Side chains at the interface of a nanobody and a response regulator

The surface this nanobody covers is a short strand, its adjoining loop and two flanking helices near the C-terminal end of the target, a response regulator from Nitrososphaeria (possibly just one domain of it).

Target sequence: MNTIMKVLIVDDNQDITGLLSKFLKAKGFENVVTNDPRDGLERIKEENYDVVLLDISMPEMSGIDIIQTLEREKILKDQKIVIFSATAFTTSQINDLLKKEGIQGCLKKPIQLNELLTAITS

Starting nanobody (VHH) sequence: QLQLVESGGGLVQAGGSLRLSCTASGRTRVQGWFRQGPGKEREFVALIMWGHGTTYYADSVKGRFTISRDNAKNTLYLQMNSLKSEDTAVYYCAAPLKWVTDVDLFAYWGKGTRVTVSS

Co-folded model of the target and the binder:
């Protein structure tokens, strides 16, 4: 299929989302950015994205809360989520997330752009 | 469950070469080699990302070891040149549950193959 992939970026850091949005656009990806985790959750539930890039370290409503909500509503398995993690999370916590259907992989911050491409296209 | 089987270990003289193989029972997107020397903790050696072929190496092996993959055979290789006594270890093939490059998240492990470098 030769359709343009549509990517949702959910991360409260505007510098990160700006950089990633610019990079993905240059690589031919359509993308939507949100810096508000509640807006991110709403978009995942109401729109179709080929890949969701999800920061799990966001304050107030963590990416883990988003994942748990999607799981409870039985829509997580239909997603392709690549999570962004920080050093605050244990390997056990991250691996528990990676066991879930719908979670494609994990990138450790700071994000390496070549690894991002590989995670999205794999 | 993903299974990883290493082969190619053995006894080799310092300065020699050896090629390790690892066959995977299923699809992986990231694979790596680790090793554990006598009385030491297991350490990262090299990894490769499937598709793009991007590689990462531990400083101790950079320039001497080459990681590669034969996608048709679903087989990972480690070419070890200019071997030193410090390279004596059990070498393990490993992979994560999903796509990651953080070596601490690698979850599937082979049983290992022993490499002994003699002076």
């Amino acid at each position: 299929m030769n359709t343009i992939m549509k990517v949702l970026i959910v991360d409260d850091n505007q510098d990160i989302t700006g950089l990633l949005s610019k990079f993905l656009k240059a690589k031919g990806f359509e993308n939507v950015v949100t810096n508000d985790p509640r807006d991110g959750l709403e978009r995942i539930k109401e729109e179709n994205y080929d890949v969701v890039l999800l920061d799990i370290s966001m304050p107030e409503m963590s990416g883990i809360d988003i994942i748990q909500t999607l799981e409870r509503e039985k829509i997580l398995k239909d997603q392709k989520i690549v999570i962004f993690s920080a050093t605050a999370f244990t390997t056990s916590q991250i691996n528990d997330l990676l066991k879930k259907e719908g979670i494609q992989g994990c990138l450790k911050k700071p994000i390496q752009l070549n690894e991002l491409l590989t995670a999205i296209t794999s | 469950q993903l299974q990883l089987v290493e082969s190619g270990g053995g006894l080799v003289q310092a300065g020699g070469s050896l090629r390790l193989s690892c066959t995977a029972s299923g699809r992986t997107r990231v694979q790596g080699w680790f090793r554990q020397g006598p009385g030491k903790e297991r350490e990262f050696v090299a990894l490769i990302m499937w598709g793009h072929g991007t590689t990462y190496y531990a400083d101790s092996v950079k320039g001497r070891f080459t990681i590669s993959r034969d996608n048709a055979k679903n087989t990972l290789y480690l070419q070890m040149n200019s071997l030193k006594s410090e390279d004596t270890a059990v070498y393990y093939c490993a992979a994560p549950l999903k796509w990651v490059t953080d070596v601490d998240l690698f979850a599937y492990w082979g049983k290992g193959t022993r490499v002994t470098v003699s002076s």

All structures and outcomes here are computed, and none is measured. Residues are numbered sequentially along each chain, not by an antibody scheme. Each candidate is made from, and compared with, the parent sequence, meaning the best design so far.

Problem: Would you expect K98D to help this binder engage the target?

Solution: No, it is predicted to hinder engagement. Binder Lys98 hydrogen-bonds to the backbone of target Leu98, Lys100 and Ile103. Aspartate is shorter and cannot donate such bonds, which probably explains the loss, though the candidate has no reliable pose.

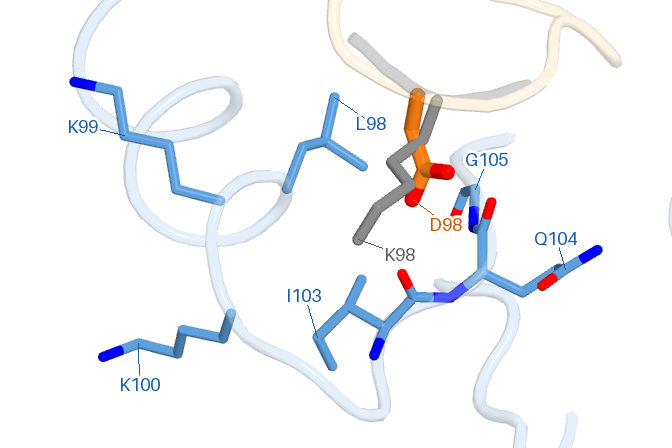
K98D, laid onto the parent's pose near target Leu98, Lys100 and Ile103, with the old side chain gray, the new one orange and target residues blue. Dashes in these pictures mark polar contacts in a single prediction; the discussion ignores those that don't recur across predictions.

Problem: Would one anticipate the M49S candidate to bind less well than the parent sequence?

Solution: Yes, weaker binding is predicted. Binder Met49 rests against target Thr118. The new contacts are uncertain, but serine may be too small and polar to supply that packing.

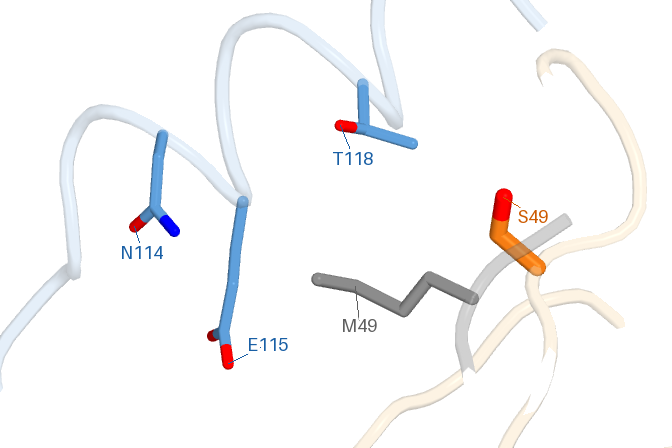
M49S beside target Asn114, Glu115 and Thr118.

Problem: Does L105H improve binding, or is it a liability?

Solution: It is a major predicted liability. Binder Leu105 lies against Thr91 and Ile94 on a target helix. The more polar histidine plausibly suits this patch poorly, and no dependable pose emerges.

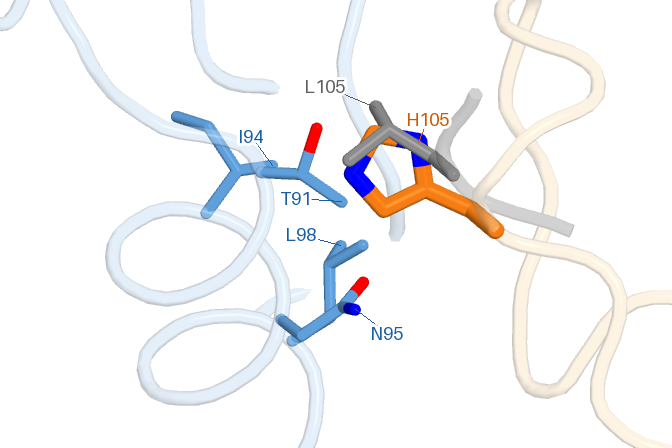
L105H beside target Thr91, Ile94, Asn95 and Leu98.

Problem: Does L105W reduce the binder's affinity for the target?

Solution: Yes, computed affinity falls, and the pose is uncertain. Tryptophan offers ample nonpolar surface for target Thr91 and Ile94, so leucine's size and shape seem to matter too.

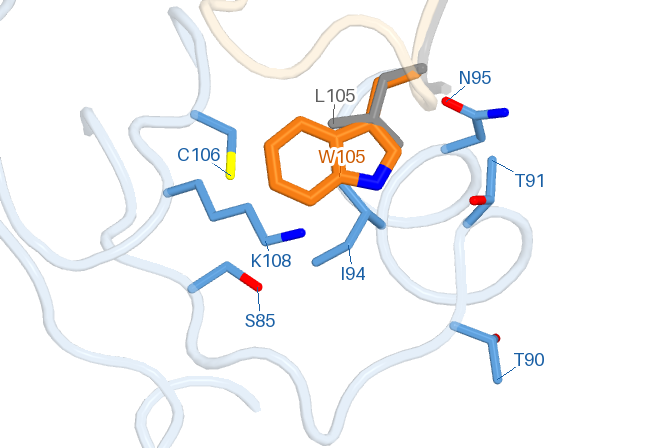
L105W among target Thr91, Ile94, Cys106 and Lys108.

Problem: Does the W99Y/T101S candidate gain or lose affinity?

Solution: It loses predicted affinity. Binder Trp99 pairs its backbone with target Gln104 and Cys106 and contacts Leu107, Glu115, Thr118 and Ala119, while binder Thr101 touches and hydrogen-bonds to target Glu115. Both replacements are smaller and may pack less fully, but their effects cannot be separated and the pose is unresolved.

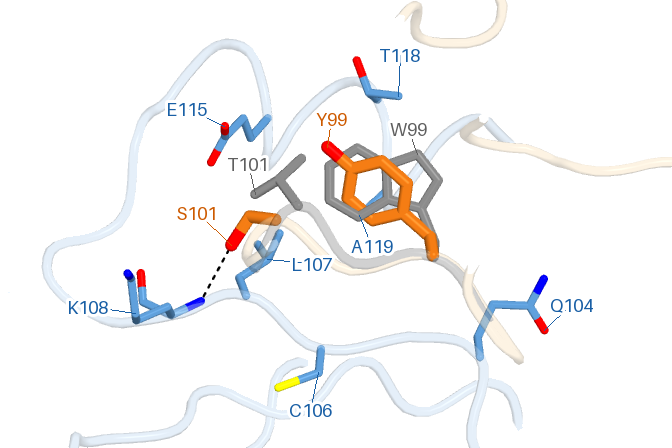
W99Y/T101S near target Cys106, Leu107, Glu115 and Thr118.

Problem: Can D104I be regarded as beneficial for engagement?

Solution: No, it is modelled as detrimental. Binder Asp104 only grazes target Thr91, and the candidate cannot be placed with confidence, so the contacts do not explain this result.

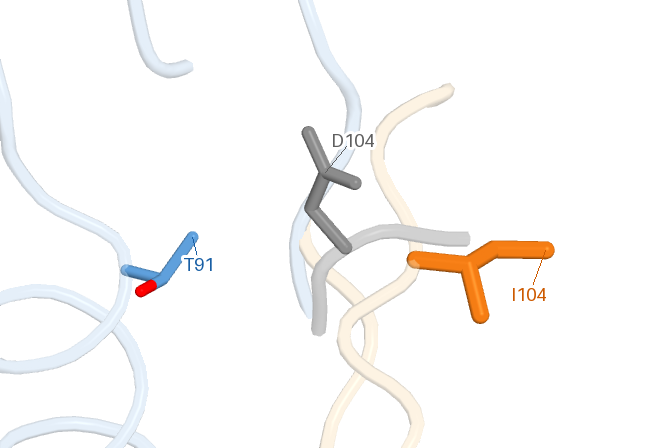
D104I, laid onto the parent's pose beside target Thr91.

Problem: Would you expect L97Y to help the binder engage?

Solution: Yes, it is expected to help, and it enters the parent sequence. Like leucine, binder Tyr97 lies against target Asn95, Leu98 and Lys99, and its broader ring may cover this helix surface better. The gain comes although binder Tyr56 loses its hydrogen bond to target Glu115.

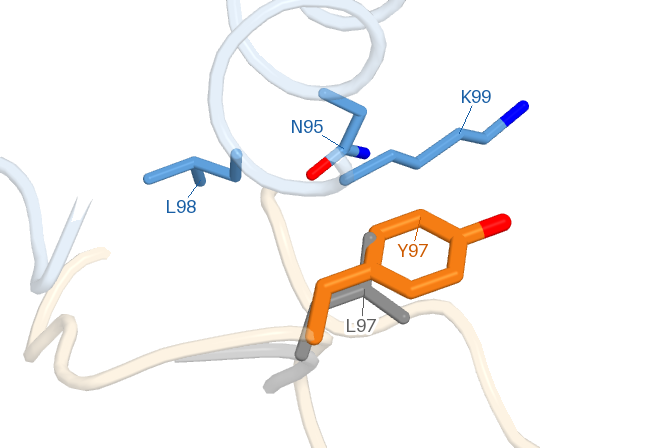
L97Y beside target Asn95, Leu98 and Lys99.

Problem: Would one anticipate M49I/G51E to bind less well than the parent sequence?

Solution: No, far better binding is predicted, and both mutations are kept. In this parent, neither Met49 nor Gly51 holds a steady target contact. Now binder Ile49 brushes target Thr118 and Ser122, and binder Glu51 rests on Ser122. Elsewhere, binder His52, Tyr56 and Trp99 gain, respectively, packing with target Thr118 and hydrogen bonds to target Glu115 and Ser122. The binder seems to settle better along this helix, though neither mutation can be credited alone.

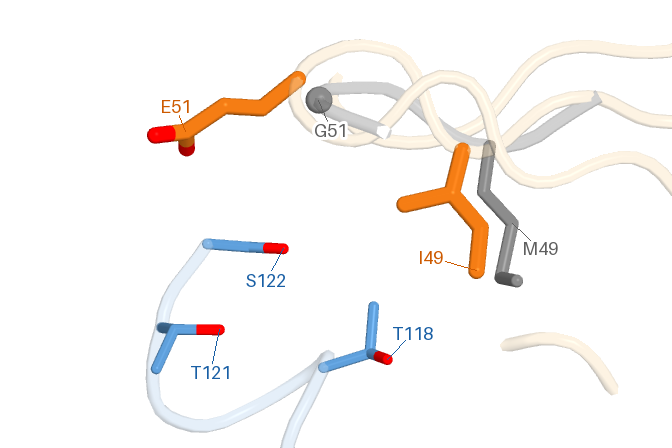
M49I/G51E near target Thr118, Thr121 and Ser122.

Problem: Does E51H/Y97R improve binding, or is it a liability?

Solution: It is a severe liability in the prediction, with no trustworthy pose. It alters the binder's contacts with both target Ser122 and the Asn95 helix. Arginine might be repelled by target Lys99, but either mutation could be responsible.

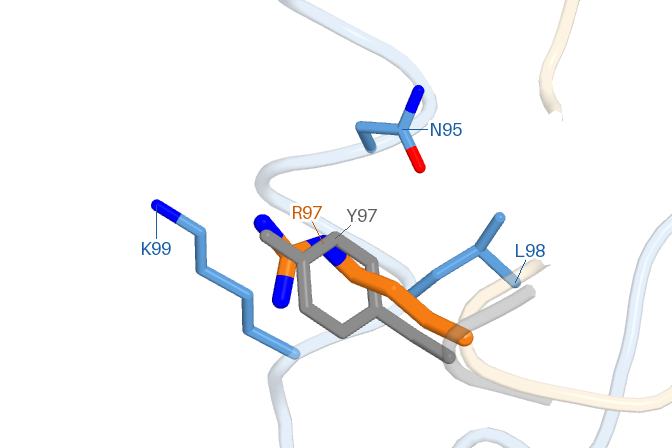
Y97R beside target Asn95, Leu98 and Lys99.

Problem: Does W99L reduce affinity for the target?

Solution: Yes, predicted affinity drops sharply. Binder Leu99 keeps the backbone pairing and the contact with target Ala119, but loses target Leu107, Glu115, Thr118 and the bond to Ser122. Binder Thr101 also stops packing against target Glu115. The large indole ring appears to supply what backbone pairing alone cannot.

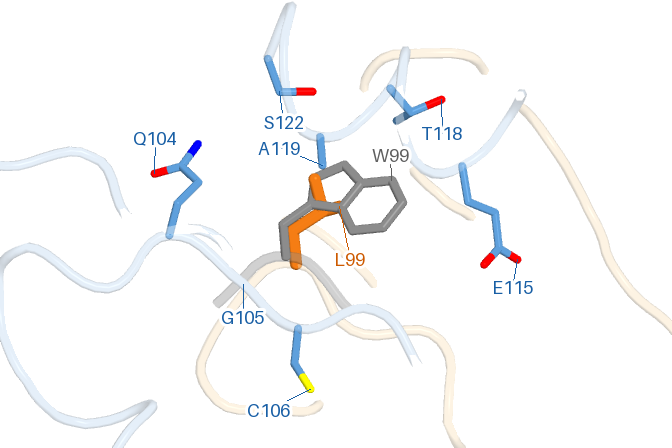
W99L among target Gln104, Cys106, Thr118, Ala119 and Ser122.

Problem: Does the E51T/V100W candidate gain or lose affinity?

Solution: It loses a great deal of computed affinity. In the parent, Glu51 meets target Ser122 and Val100 sits against target Cys106. Tryptophan may crowd the strand, but the pose is uncertain and E51T may contribute.

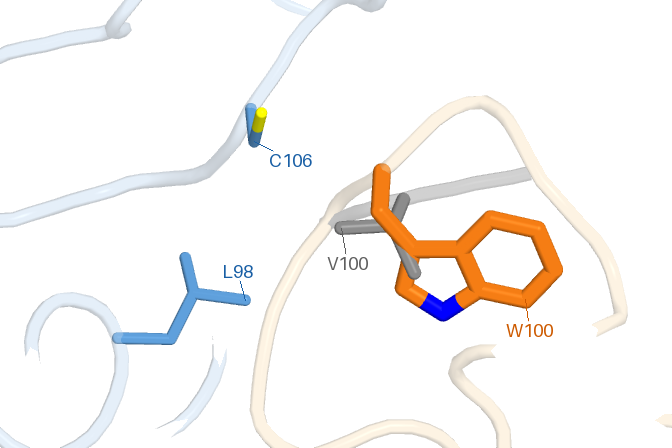
V100W beside target Leu98 and Cys106.

Problem: Can Y97V be regarded as beneficial for engagement?

Solution: No, it is predicted to be highly detrimental. Binder Val97 still touches target Leu98 and Lys99 but no longer reaches Asn95, and binder Tyr56 loses its bond to target Glu115. Tyrosine outranks both leucine and valine here, suggesting that coverage matters.

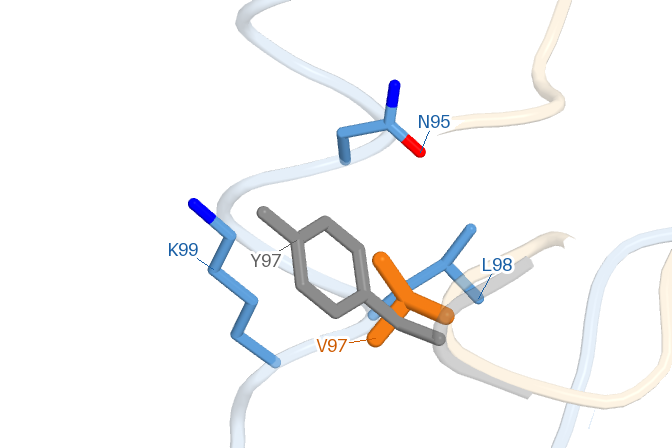
Y97V beside target Asn95, Leu98 and Lys99.

Problem: Would you expect V100T/D104T to help engagement?

Solution: Yes, it is predicted to help, and both mutations join the parent sequence. Where binder Val100 simply touches target Cys106, the similarly shaped threonine hydrogen-bonds to that residue's backbone. Binder Thr104, like the aspartate, only skims target Thr91. The new bond is a plausible cause, though V100T is not tested alone.

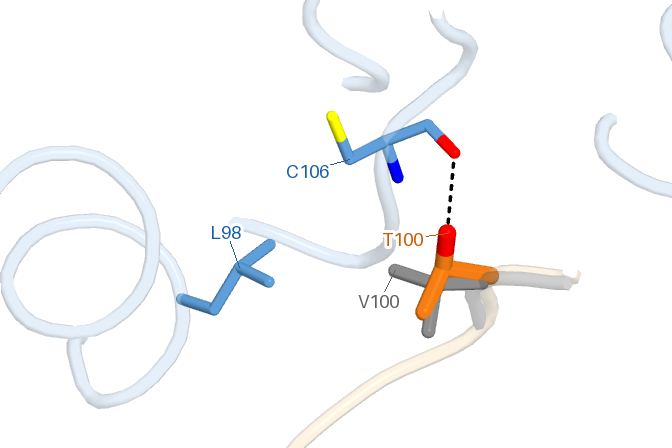
V100T beside target Leu98 and Cys106.

Problem: Would one anticipate Y97E/W99M to bind less well than the parent sequence?

Solution: Yes, far weaker binding is predicted, without a reliable pose. The binder gives up one aromatic ring against the target's Asn95 helix and another against its Thr118 helix, probably thinning the packing on both sides.

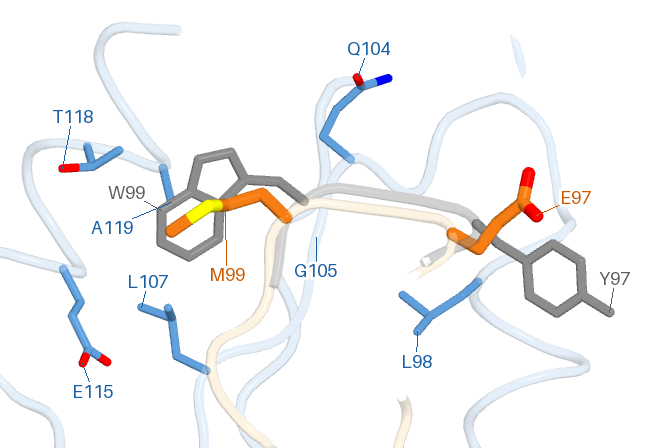
Y97E/W99M near target Leu98, Leu107, Glu115 and Thr118.

Problem: Does I49F/L105I improve binding, or is it a liability?

Solution: It is a large computed liability. The parent's Ile49 now lies against target Thr118, and its Leu105 against target Thr91 and Ile94. Phenylalanine's bulk or isoleucine's different branching could spoil the fit, but the candidate's placement is too uncertain to tell.

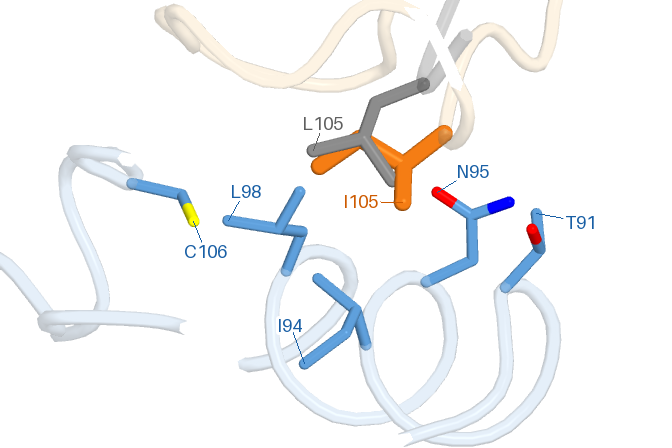
L105I among target Thr91, Ile94, Leu98 and Cys106.

Problem: Does R29S/W99V reduce the binder's affinity?

Solution: Yes, modelled affinity falls steeply. Binder Ser29 lacks arginine's hydrogen bond to target Gln104, and binder His52 loses its packing with target Ser122. Binder Val99 retains only the backbone pairing and target Ala119. The resemblance to W99L suggests that losing the indole accounts for much of the drop.

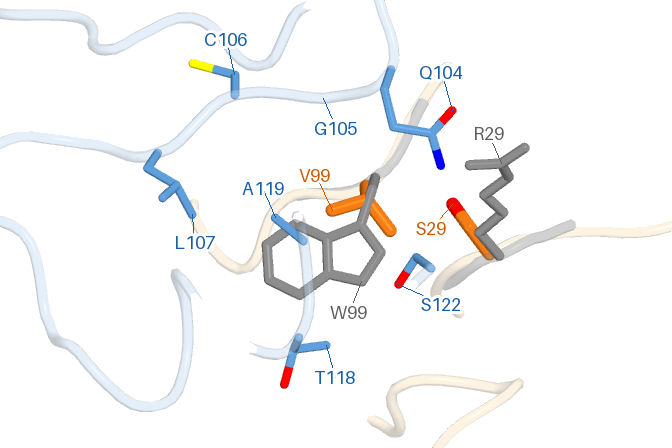
R29S/W99V near target Gln104, Cys106, Ala119 and Ser122.

Problem: Does the H52Q/T100Y candidate gain or lose affinity?

Solution: It is predicted to lose heavily, and its pose is unresolved. The parent's His52 nestles against target Thr118, Thr121 and Ser122, hydrogen-bonding to both the side chain and backbone of Thr121. Glutamine may not reproduce that fit, and tyrosine may be too large to keep binder Thr100's bond to target Cys106.

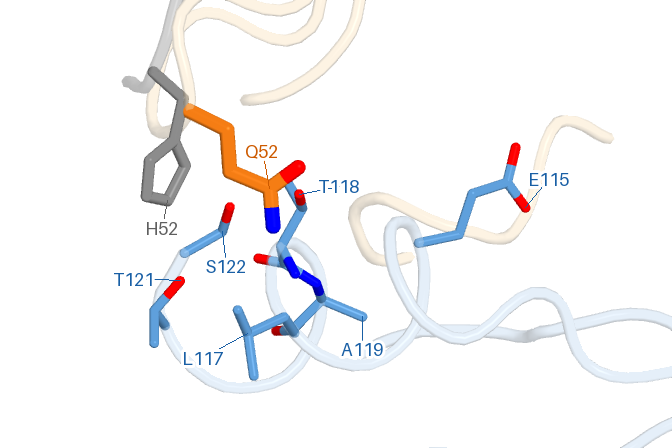
H52Q, laid onto the parent's pose near target Thr118, Thr121 and Ser122.

Problem: Can Y56K/T100V be regarded as beneficial for engagement?

Solution: No, it is computed to be detrimental. Binder Lys56 finds no lasting contact in place of tyrosine's hydrogen bond to target Glu115, and binder Val100 trades the bond to target Cys106 for simple packing. Binder His52 also slips off target Ser122. Any of these losses could contribute.

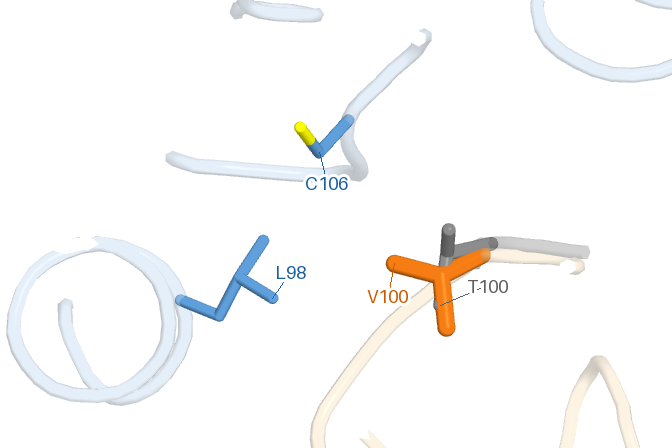
T100V beside target Leu98 and Cys106.

The best design overall is the candidate that adds V100T/D104T. It carries M49I/G51E/L97Y/V100T/D104T, has a confidently modelled interface and is predicted to bind far better than the start.

Final sequence: QLQLVESGGGLVQAGGSLRLSCTASGRTRVQGWFRQGPGKEREFVALIIWEHGTTYYADSVKGRFTISRDNAKNTLYLQMNSLKSEDTAVYYCAAPYKWTTDVTLFAYWGKGTRVTVSS

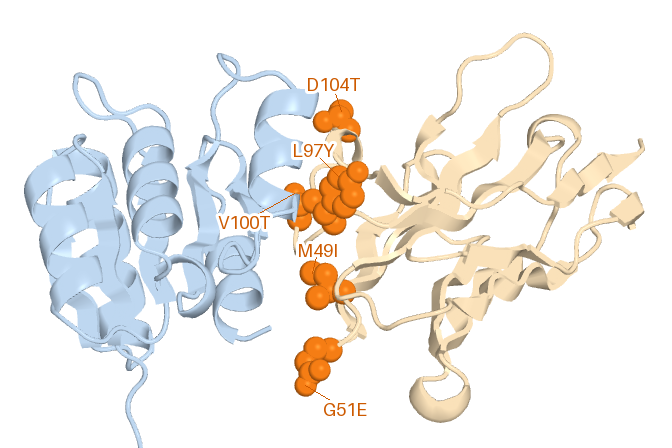
The whole final complex, with the target pale blue, the binder pale orange and side chains that differ from the start as orange spheres.

What does this target want from a binder? The predictions favor an interface centered on binder positions 97 to 101. They favor a broad ring at 97 against the target's Asn95 helix, lysine at 98 to donate hydrogen bonds to the target backbone, and tryptophan at 99 to span the strand and the other helix. Small hydroxyl-bearing threonines at 100 and 101 bond to target Cys106 and Glu115, though the evidence for both comes from paired mutations.

Around that core, the favored binder has leucine at 105 against target Thr91 and Ile94, and a medium aliphatic side chain at 49 against target Thr118, introduced together with Glu51. Its Arg29, His52 and Tyr56 hydrogen-bond to target Gln104, Thr121 and Glu115, respectively. In the binder, the predictions argue against shrinking 97 or 99, aspartate at 98, serine at 49, isoleucine at 104 and rings at 105, and, less certainly, against bulky aromatics at 49 or 100.